# Side-chain replacements in an antibody Fv against a DUF465 protein

An arginine reaches out from a helix at the centre of this site and pairs with a glutamate of the starting antibody Fv. It belongs to the target, a DUF465 domain-containing protein from Gammaproteobacteria. All structures and binding effects described here are computed, and none is measured.

Target: MFEQDEEIVESLLDNNKNFRRLYNKHCQLKSKVKEANEGSVMIDNLYLEELKKEKLYIKDRLSVIIEDYRHTHT

Starting Fv: VH: EVQLVESGGGLVKPGGSLKLSCAASGFNFKLYEFSWVRQTPEKRLEWVATIMAMTGTTYYPDSVKGRFTISRDNAKNSLYLQMSSLRSEDTAMYYCARLDLSASSDEWVYYWGQGTSVTVSS VL: EIVLTQSPALMAASPGEKVTITCSVSLSDDLTYFFWYQQKSETSPKPWIYGGSNLASGVPVRFSGSGSGTSYSLTISSMEAEDAATYYCQQHYLPYQTFGGGTKLEIK

Structure prediction before any mutation:
């Protein structure tokens, strides 16, 4: 979660379709990983590792877009 | 102007090693994700490596995992691909590619260099 | 592993003909970005269509892209000689990138 950049995230969610798609996917993966770690659903360990890799990749890209926003709006 | 210039290609024997470079200019190098993509003599395009902008995390397909290492030197504005245990199927034109992730538009595109040729032959 | 299947691998069209090239994706629900590239001899691939339907800068309006999920297409409404090229689809499915096998389009 990008709590220190809440205002930037809100603006990007409103105005950037690609950011919104990535952000929504990040939230979905975060939920799936949380459910697996809590034992709420049974999933294969290799599949869980793939979900964590996807989540990390998306988080890095979201951070890139947020940094681009900062450089163009400050 | 944005430039990506690959170099370091050449002829190498099977089992050999080669290090490719991509010199970048015209943009803030450290803020970008980069990939290496190769095009085989049969004209197939194959992704071979990605390095992330913020974390520096790297990703590879199974075909090159353990043999290829992507790296970056942000101080030199340079991207690298260290290739080892080369095989004849690694023969290709190797391109570096920069992913543009824009906050101000939905136009996300890859900028490609012109490529450097690698031939793995005995 | 996600596989992109382009069809046809090779085709020819006369000037003025409508051309459709397709790209099928083996898995889709997690798709983020879909691209088309044009490549002419001796050059690197050029961005042509991004986001499935948006034309890259400088691309003629006779080109269009459509599709979602597992099926995407590139259409030329009226073939011109300079459109002869090889077209590749690409999916950027996290963290992986995969390409279609290419469609070589020739002018009759």
């Amino acid at each position: 979660m990008f709590e220190q950049d809440e205002e930037i995230v809100e603006s990007l969610l409103d105005n950037n379709k690609n950011f919104r798609r990535l952000y929504n996917k990040h939230c979905q993966l975060k939920s799936k990983v949380k459910e697996a770690n809590e034992g709420s659903v049974m999933i294969d360990n290799l599949y869980l590792e793939e979900l964590k890799k996807e989540k990390l990749y998306i988080k890095d890209r979201l951070s890139v877009i947020i940094e681009d926003y900062r450089h163009t709006h400050t | 102007e944005v430039q990506l210039v690959e170099s370091g290609g050449g002829l190498v024997k099977p089992g050999g090693s080669l290090k490719l470079s991509c010199a970048a200019s015209g943009f803030n190098f450290k803020l970008y994700e980069f990939s290496w993509v190769r095009q085989t003599p049969e004209k197939r395009l194959e992704w071979v490596a990605t390095i992330m902008a913020m974390t520096g995390t790297t990703y590879y397909p199974d075909s090159v995992k353990g043999r290829f290492t992507i790296s970056r030197d942000n101080a030199k504005n340079s991207l690298y691909l260290q290739m080892s245990s080369l095989r004849s199927e690694d023969t290709a034109m190797y391109y570096c590619a920069r992913l543009d992730l824009s906050a101000s538009s939905d136009e996300w595109v890859y900028y490609w260099g012109q490529g450097t040729s690698v031939t793995v032959s005995s | 592993e996600i596989v992109l299947t382009q069809s046809p691998a090779l085709m020819a069209a006369s000037p003025g003909e409508k051309v459709t090239i397709t790209c099928s994706v083996s898995l889709s629900d997690d798709l983020t970005y879909f691209f088309w590239y044009q490549q002419k001899s001796e050059t690197s691939p050029k961005p042509w269509i991004y986001g499935g339907s948006n034309l890259a800068s400088g691309v003629p309006v006779r080109f269009s892209g459509s599709g979602s999920g597992t099926s995407y297409s590139l259409t030329i409404s009226s073939m011109e000689a300079e459109d002869a090229a090889t077209y590749y689809c690409q999916q950027h499915y996290l963290p992986y990138q995969t390409f279609g096998g290419g469609t070589k389009l020739e002018i009759k």

Numbering is sequential along each chain. Antibody residues are marked VH or VL, and unmarked residues belong to the target. Each variant is compared with the reference, the best design up to that point, beginning with the starting Fv.

## The VH loops along the target helices

VH L101P replaces a CDR-H3 leucine that rests against Arg61, Val64 and Ile65. It is predicted to weaken binding. Proline keeps contact with Val64 alone, probably because its short ring cannot span this largely nonpolar patch.

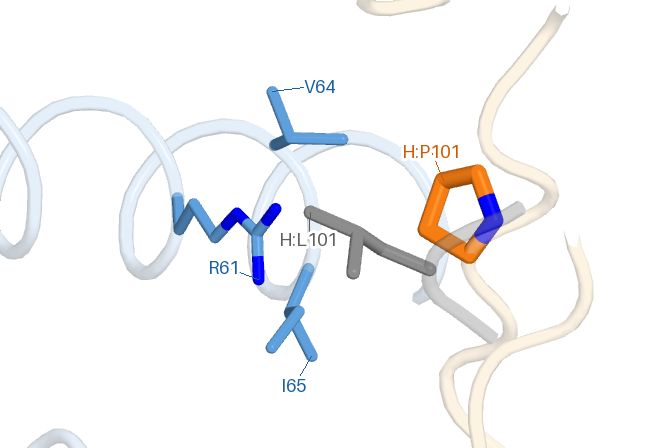
VH L101P with Arg61, Val64 and Ile65; close-ups show the old side chain in gray, the new one in orange and target residues in blue. Only one of the repeated predictions is pictured each time, with dashes for its possible hydrogen bonds; the description keeps to bonds found in a majority of the models.

VH T57P alters a CDR-H2 threonine that only grazes Leu56. The predicted effect is strongly negative, and no reliable bound arrangement emerges. Proline restricts the backbone and lacks an amide hydrogen, so it may distort the loop that holds Asp60.

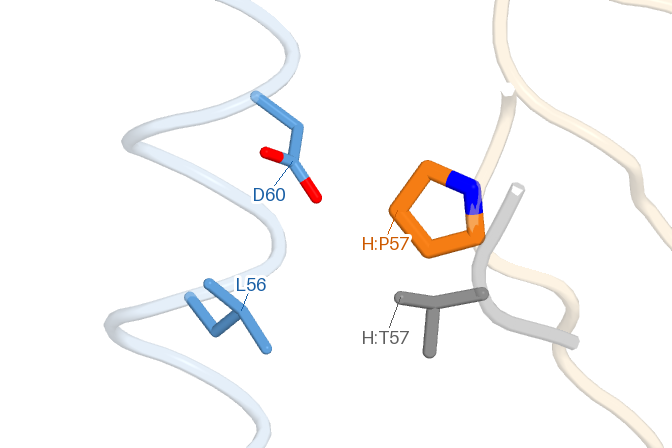
VH T57P with Leu56 and Asp60.

VH D106L removes a CDR-H3 aspartate that lies against Lys17 and hydrogen-bonds to the backbone of Lys17 and Asn18. This variant is predicted to weaken binding. Leucine merely leans on Asn16, and a hydrocarbon side chain is presumably a poor partner for backbone groups that need hydrogen bonds.

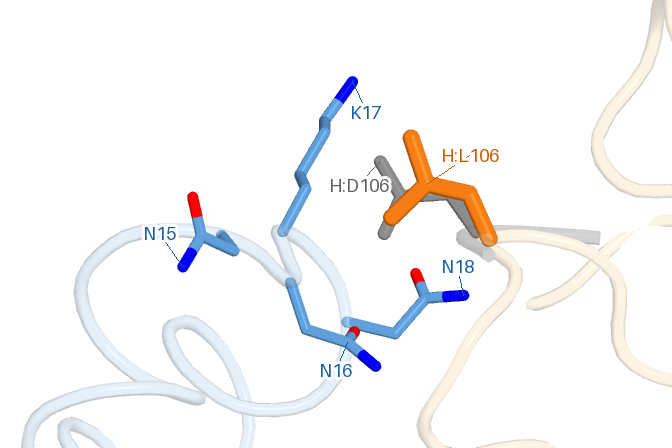
VH D106L with Asn15, Asn16, Lys17 and Asn18.

## CDR-L3 beside Glu50 and Tyr57

VL Y96I replaces a tyrosine hydrogen-bonded to Glu50. Predicted binding is essentially unchanged, and the reference stands. Isoleucine makes no lasting target contact, which suggests that the hydrogen bond contributes little.

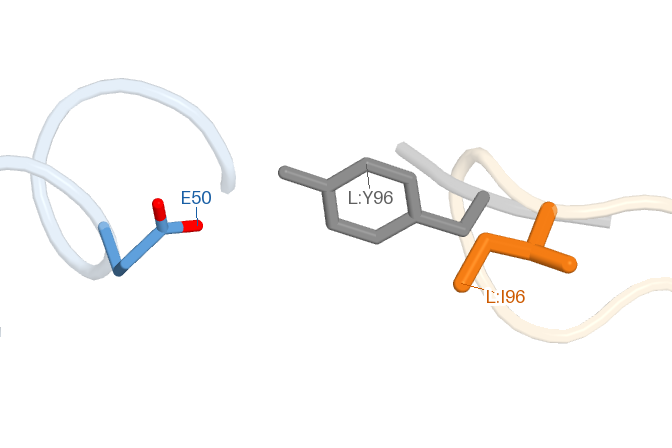
VL Y96I with Glu50.

VL P95Y changes the neighbouring proline, which sits against Tyr57. The replacement is predicted to strengthen binding, and this variant becomes the reference. The tyrosine retains the Tyr57 contact, lies along Lys53 and hydrogen-bonds to Glu50, while VL Leu94 gains a backbone hydrogen bond to Tyr57. A ring tipped with a hydroxyl probably suits this mixture of nonpolar surface and charge.

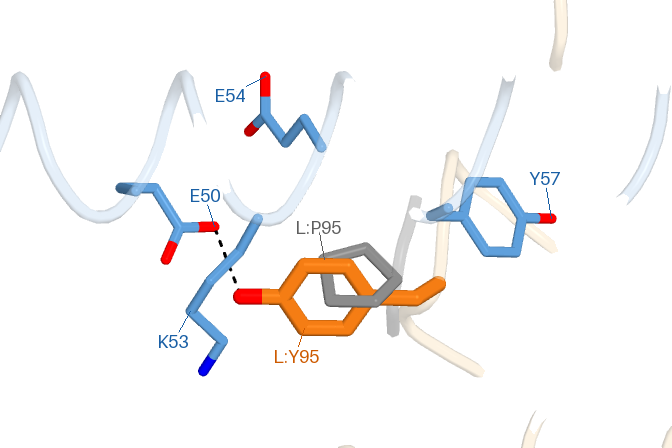
VL P95Y with Glu50, Lys53, Glu54 and Tyr57.

## CDR-H2 and CDR-H3 from Asp60 to Asp68

VH G56A adds a methyl group to a CDR-H2 glycine at the fringe of Asp60. The predicted effect is neutral, so it is not retained. Alanine is equally peripheral and seems to have little to engage.

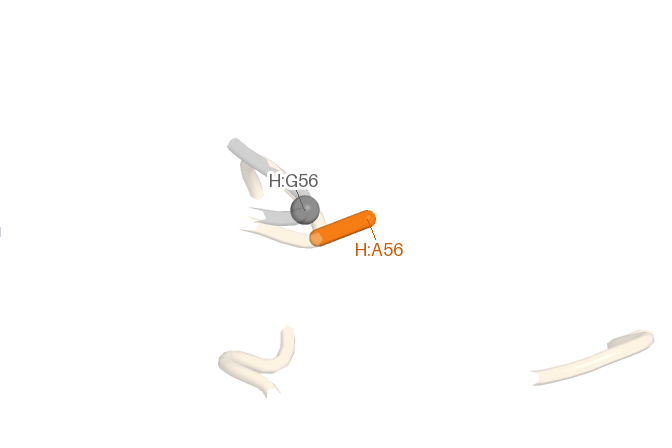
VH G56A, with no target residue near enough to be drawn.

VH L101I exchanges the leucine on Arg61, Val64 and Ile65 for its isomer. Binding is predicted to stay about the same, and leucine is kept. Isoleucine loses Val64 but still reaches Arg61 and Ile65. Taken with the proline variant, this suggests that nonpolar reach matters more than exact branching.

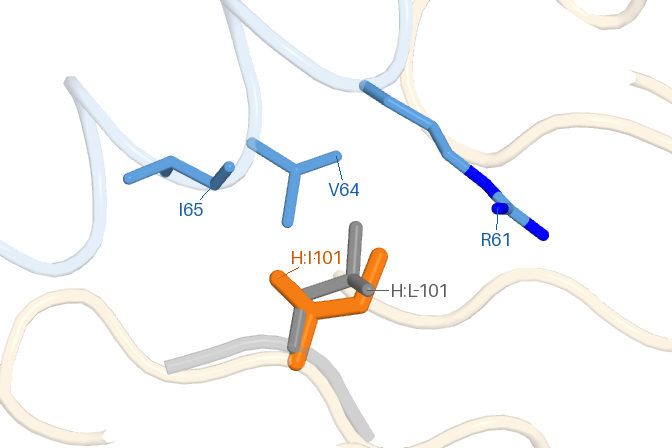
VH L101I with Arg61, Val64 and Ile65.

VH S104K lengthens a CDR-H3 serine that brushes Asn16 and Asp68. No appreciable change in binding is predicted, and the reference remains. Lysine finds no steady partner, not even the acidic Asp68, and probably stays in solvent.

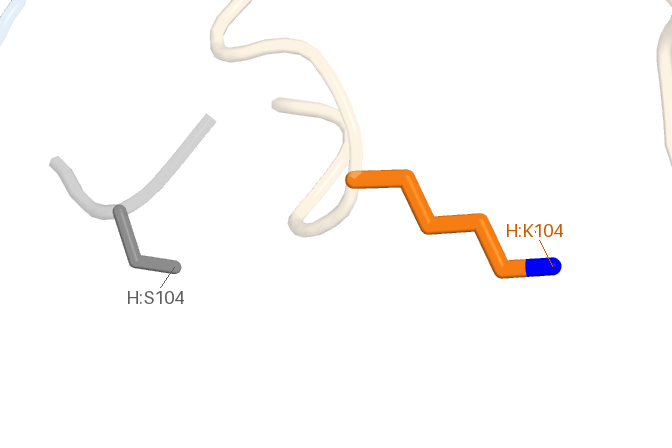
VH S104K, with the old binder laid onto the new pose and no target residue near enough to be drawn.

VH L99W enlarges a leucine near the base of CDR-H3 that has only marginal contact with Arg61. It is predicted to weaken binding severely, and the complex cannot be placed with confidence. The bulky indole may crowd the loop base or the space around Arg61.

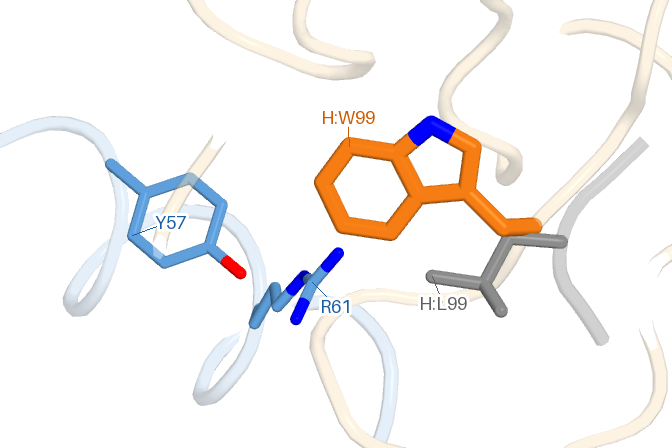
VH L99W laid onto the earlier design's pose, with Tyr57 and Arg61.

VH M54G removes a CDR-H2 side chain that covers Asp60, Ser63, Val64 and Glu67, at a position whose backbone hydrogen-bonds to Asp60. The predicted effect is negative. Glycine holds no stable contact, and the backbone hydrogen bonds from VH Ala53 and VH Thr55 to Asp60 also disappear, although VH Thr57 gains a hydrogen bond to that aspartate. Lost surface and a more flexible loop may both contribute.

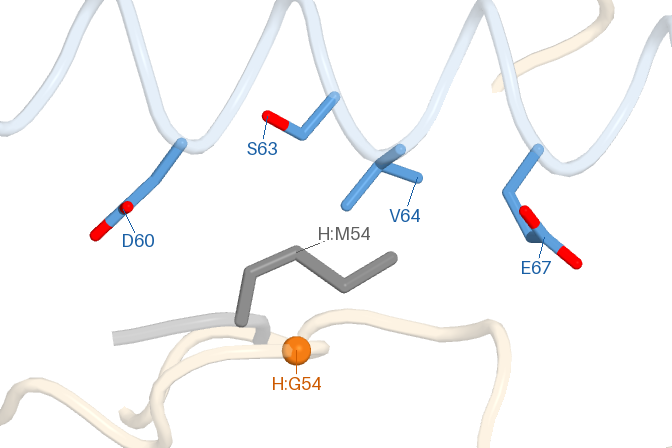
VH M54G with Asp60, Ser63, Val64 and Glu67.

## The surroundings of Arg61

VL H92D replaces a CDR-L3 histidine that hydrogen-bonds to Tyr57 and Arg61 in the starting Fv but only skims Arg61 in the current reference. The predicted effect is positive, and the replacement is carried forward. Aspartate also stays at the edge of Arg61, without a salt bridge. Elsewhere, VH Tyr110 gains a hydrogen bond to Arg61, VH Leu31 meets His71 and VL Tyr33 meets Arg21, while VL Leu31 leaves Arg21 and Leu22. Negative charge near the arginine may help, but the direct contacts do not explain the gain.

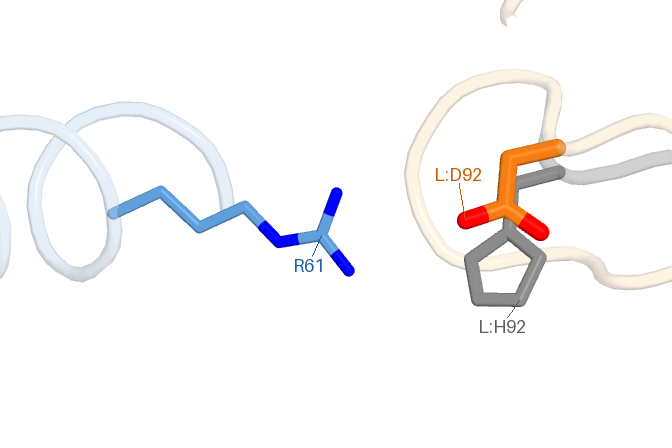
VL H92D with Arg61.

VH M52I puts a branched residue in place of a CDR-H2 methionine lying against Tyr57 and Asp60. Predicted binding holds level, and methionine stays. Isoleucine scarcely reaches Asp60, and VH Ala53 and VH Met54 lose their backbone hydrogen bonds to it. A new salt bridge between VL Asp30 and Lys25 may offset these losses.

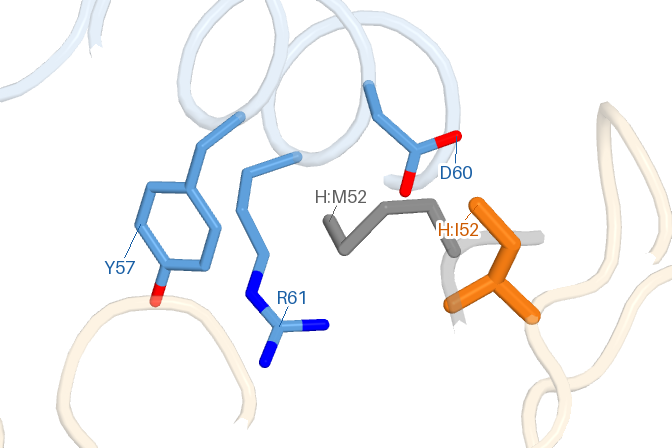
VH M52I with Tyr57, Asp60 and Arg61.

VH L99A shortens the leucine in marginal contact with Arg61. This variant is predicted to strengthen binding and becomes the reference. Alanine itself adds no contact. VL Leu31 returns to Arg21 and Leu22 and VL Tyr96 hydrogen-bonds to Glu50, while VH Asp106 and VH Trp108 lose contacts with Asn18. Together with the tryptophan variant, the result suggests that space is limited here and that a small residue lets the loops settle.

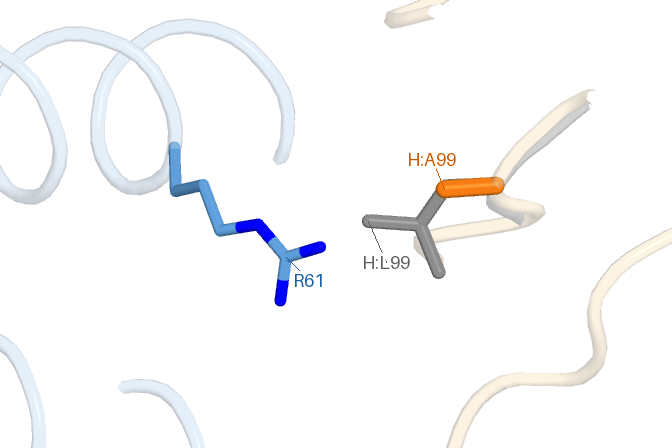
VH L99A with Arg61.

VH W108L reduces a CDR-H3 tryptophan that now rests against Arg61. The predicted effect is negligible, and tryptophan is kept. Leucine hardly reaches the arginine, so the ring contact appears dispensable in this reference.

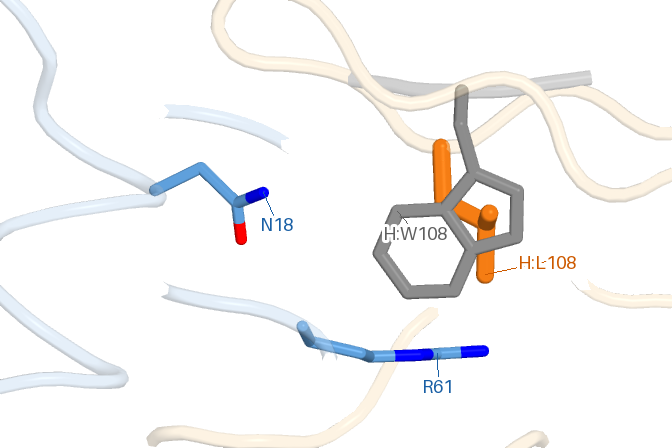
VH W108L with Asn18 and Arg61.

## The edges of the site

VH S104Y puts an aromatic ring in place of the serine bordering Asn16 and Asp68. Binding is predicted to be much the same, and the reference is unchanged. Tyrosine lies against Thr72 and His73 and hydrogen-bonds to both, but VL Thr32 and VL Tyr33 lose contacts with Arg21. The changes may cancel, or contacts with the target's tail may be worth little.

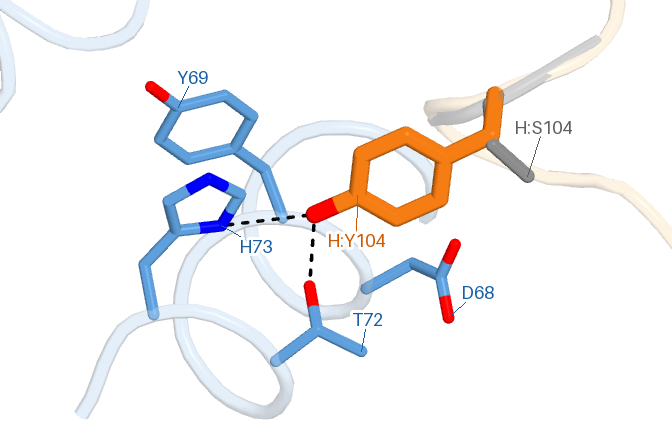
VH S104Y with Asp68, Tyr69, Thr72 and His73.

VH L31R adds charge at a CDR-H1 leucine that lightly touches Val64, Glu67 and His71. The predicted effect is again neutral, and leucine remains. Arginine rests against His71 and hydrogen-bonds to it but forms no salt bridge with Glu67. At this rim, water probably competes for such polar contacts.

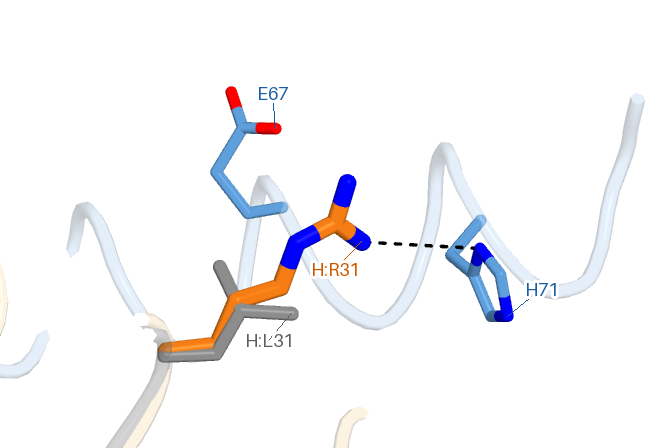
VH L31R with Glu67 and His71.

VL Y96F removes the hydroxyl that hydrogen-bonds to Glu50. It is predicted neither to strengthen nor to weaken binding, and is not adopted. Phenylalanine only grazes Glu50, supporting the inference from isoleucine that this bond matters little.

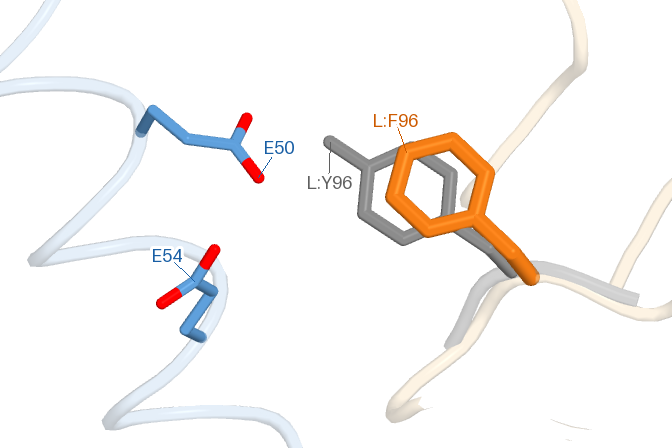
VL Y96F with Glu50 and Glu54.

## The whole interface

The best design overall carries VL P95Y + VL H92D + VH L99A. Its modelled interface is confident, and it is predicted to bind far more strongly than the starting Fv.

Final Fv: VH: EVQLVESGGGLVKPGGSLKLSCAASGFNFKLYEFSWVRQTPEKRLEWVATIMAMTGTTYYPDSVKGRFTISRDNAKNSLYLQMSSLRSEDTAMYYCARADLSASSDEWVYYWGQGTSVTVSS VL: EIVLTQSPALMAASPGEKVTITCSVSLSDDLTYFFWYQQKSETSPKPWIYGGSNLASGVPVRFSGSGSGTSYSLTISSMEAEDAATYYCQQDYLYYQTFGGGTKLEIK

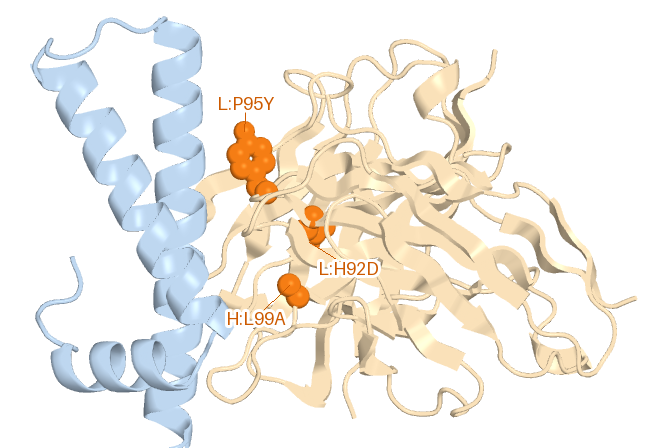
The final complex, with the target in pale blue, the binder in pale orange and side chains that differ from the start as orange spheres.

The predictions favor a binder that follows the helix from Glu50 to Asp68 and also holds the polar stretch from Asn16 to Asn18. They favor tyrosine at VL 95 against Glu50, Lys53 and Tyr57, methionine at VH 54 within the loop that binds Asp60, and leucine or isoleucine at VH 101 over Arg61 and Ile65. Aspartate suits VH 106 beside the Lys17 backbone. Around Arg61, whose salt bridge to VH Glu33 persists but is not tested, they favor aspartate at VL 92 and a small side chain at VH 99.

The replacements to avoid, by the same predictions, are proline at VH 57 or VH 101, tryptophan at VH 99, glycine at VH 54 and leucine at VH 106. VH 31, 52, 56, 104 and 108 and VL 96 tolerate the replacements tried, and added contacts with the target's tail bring no predicted gain.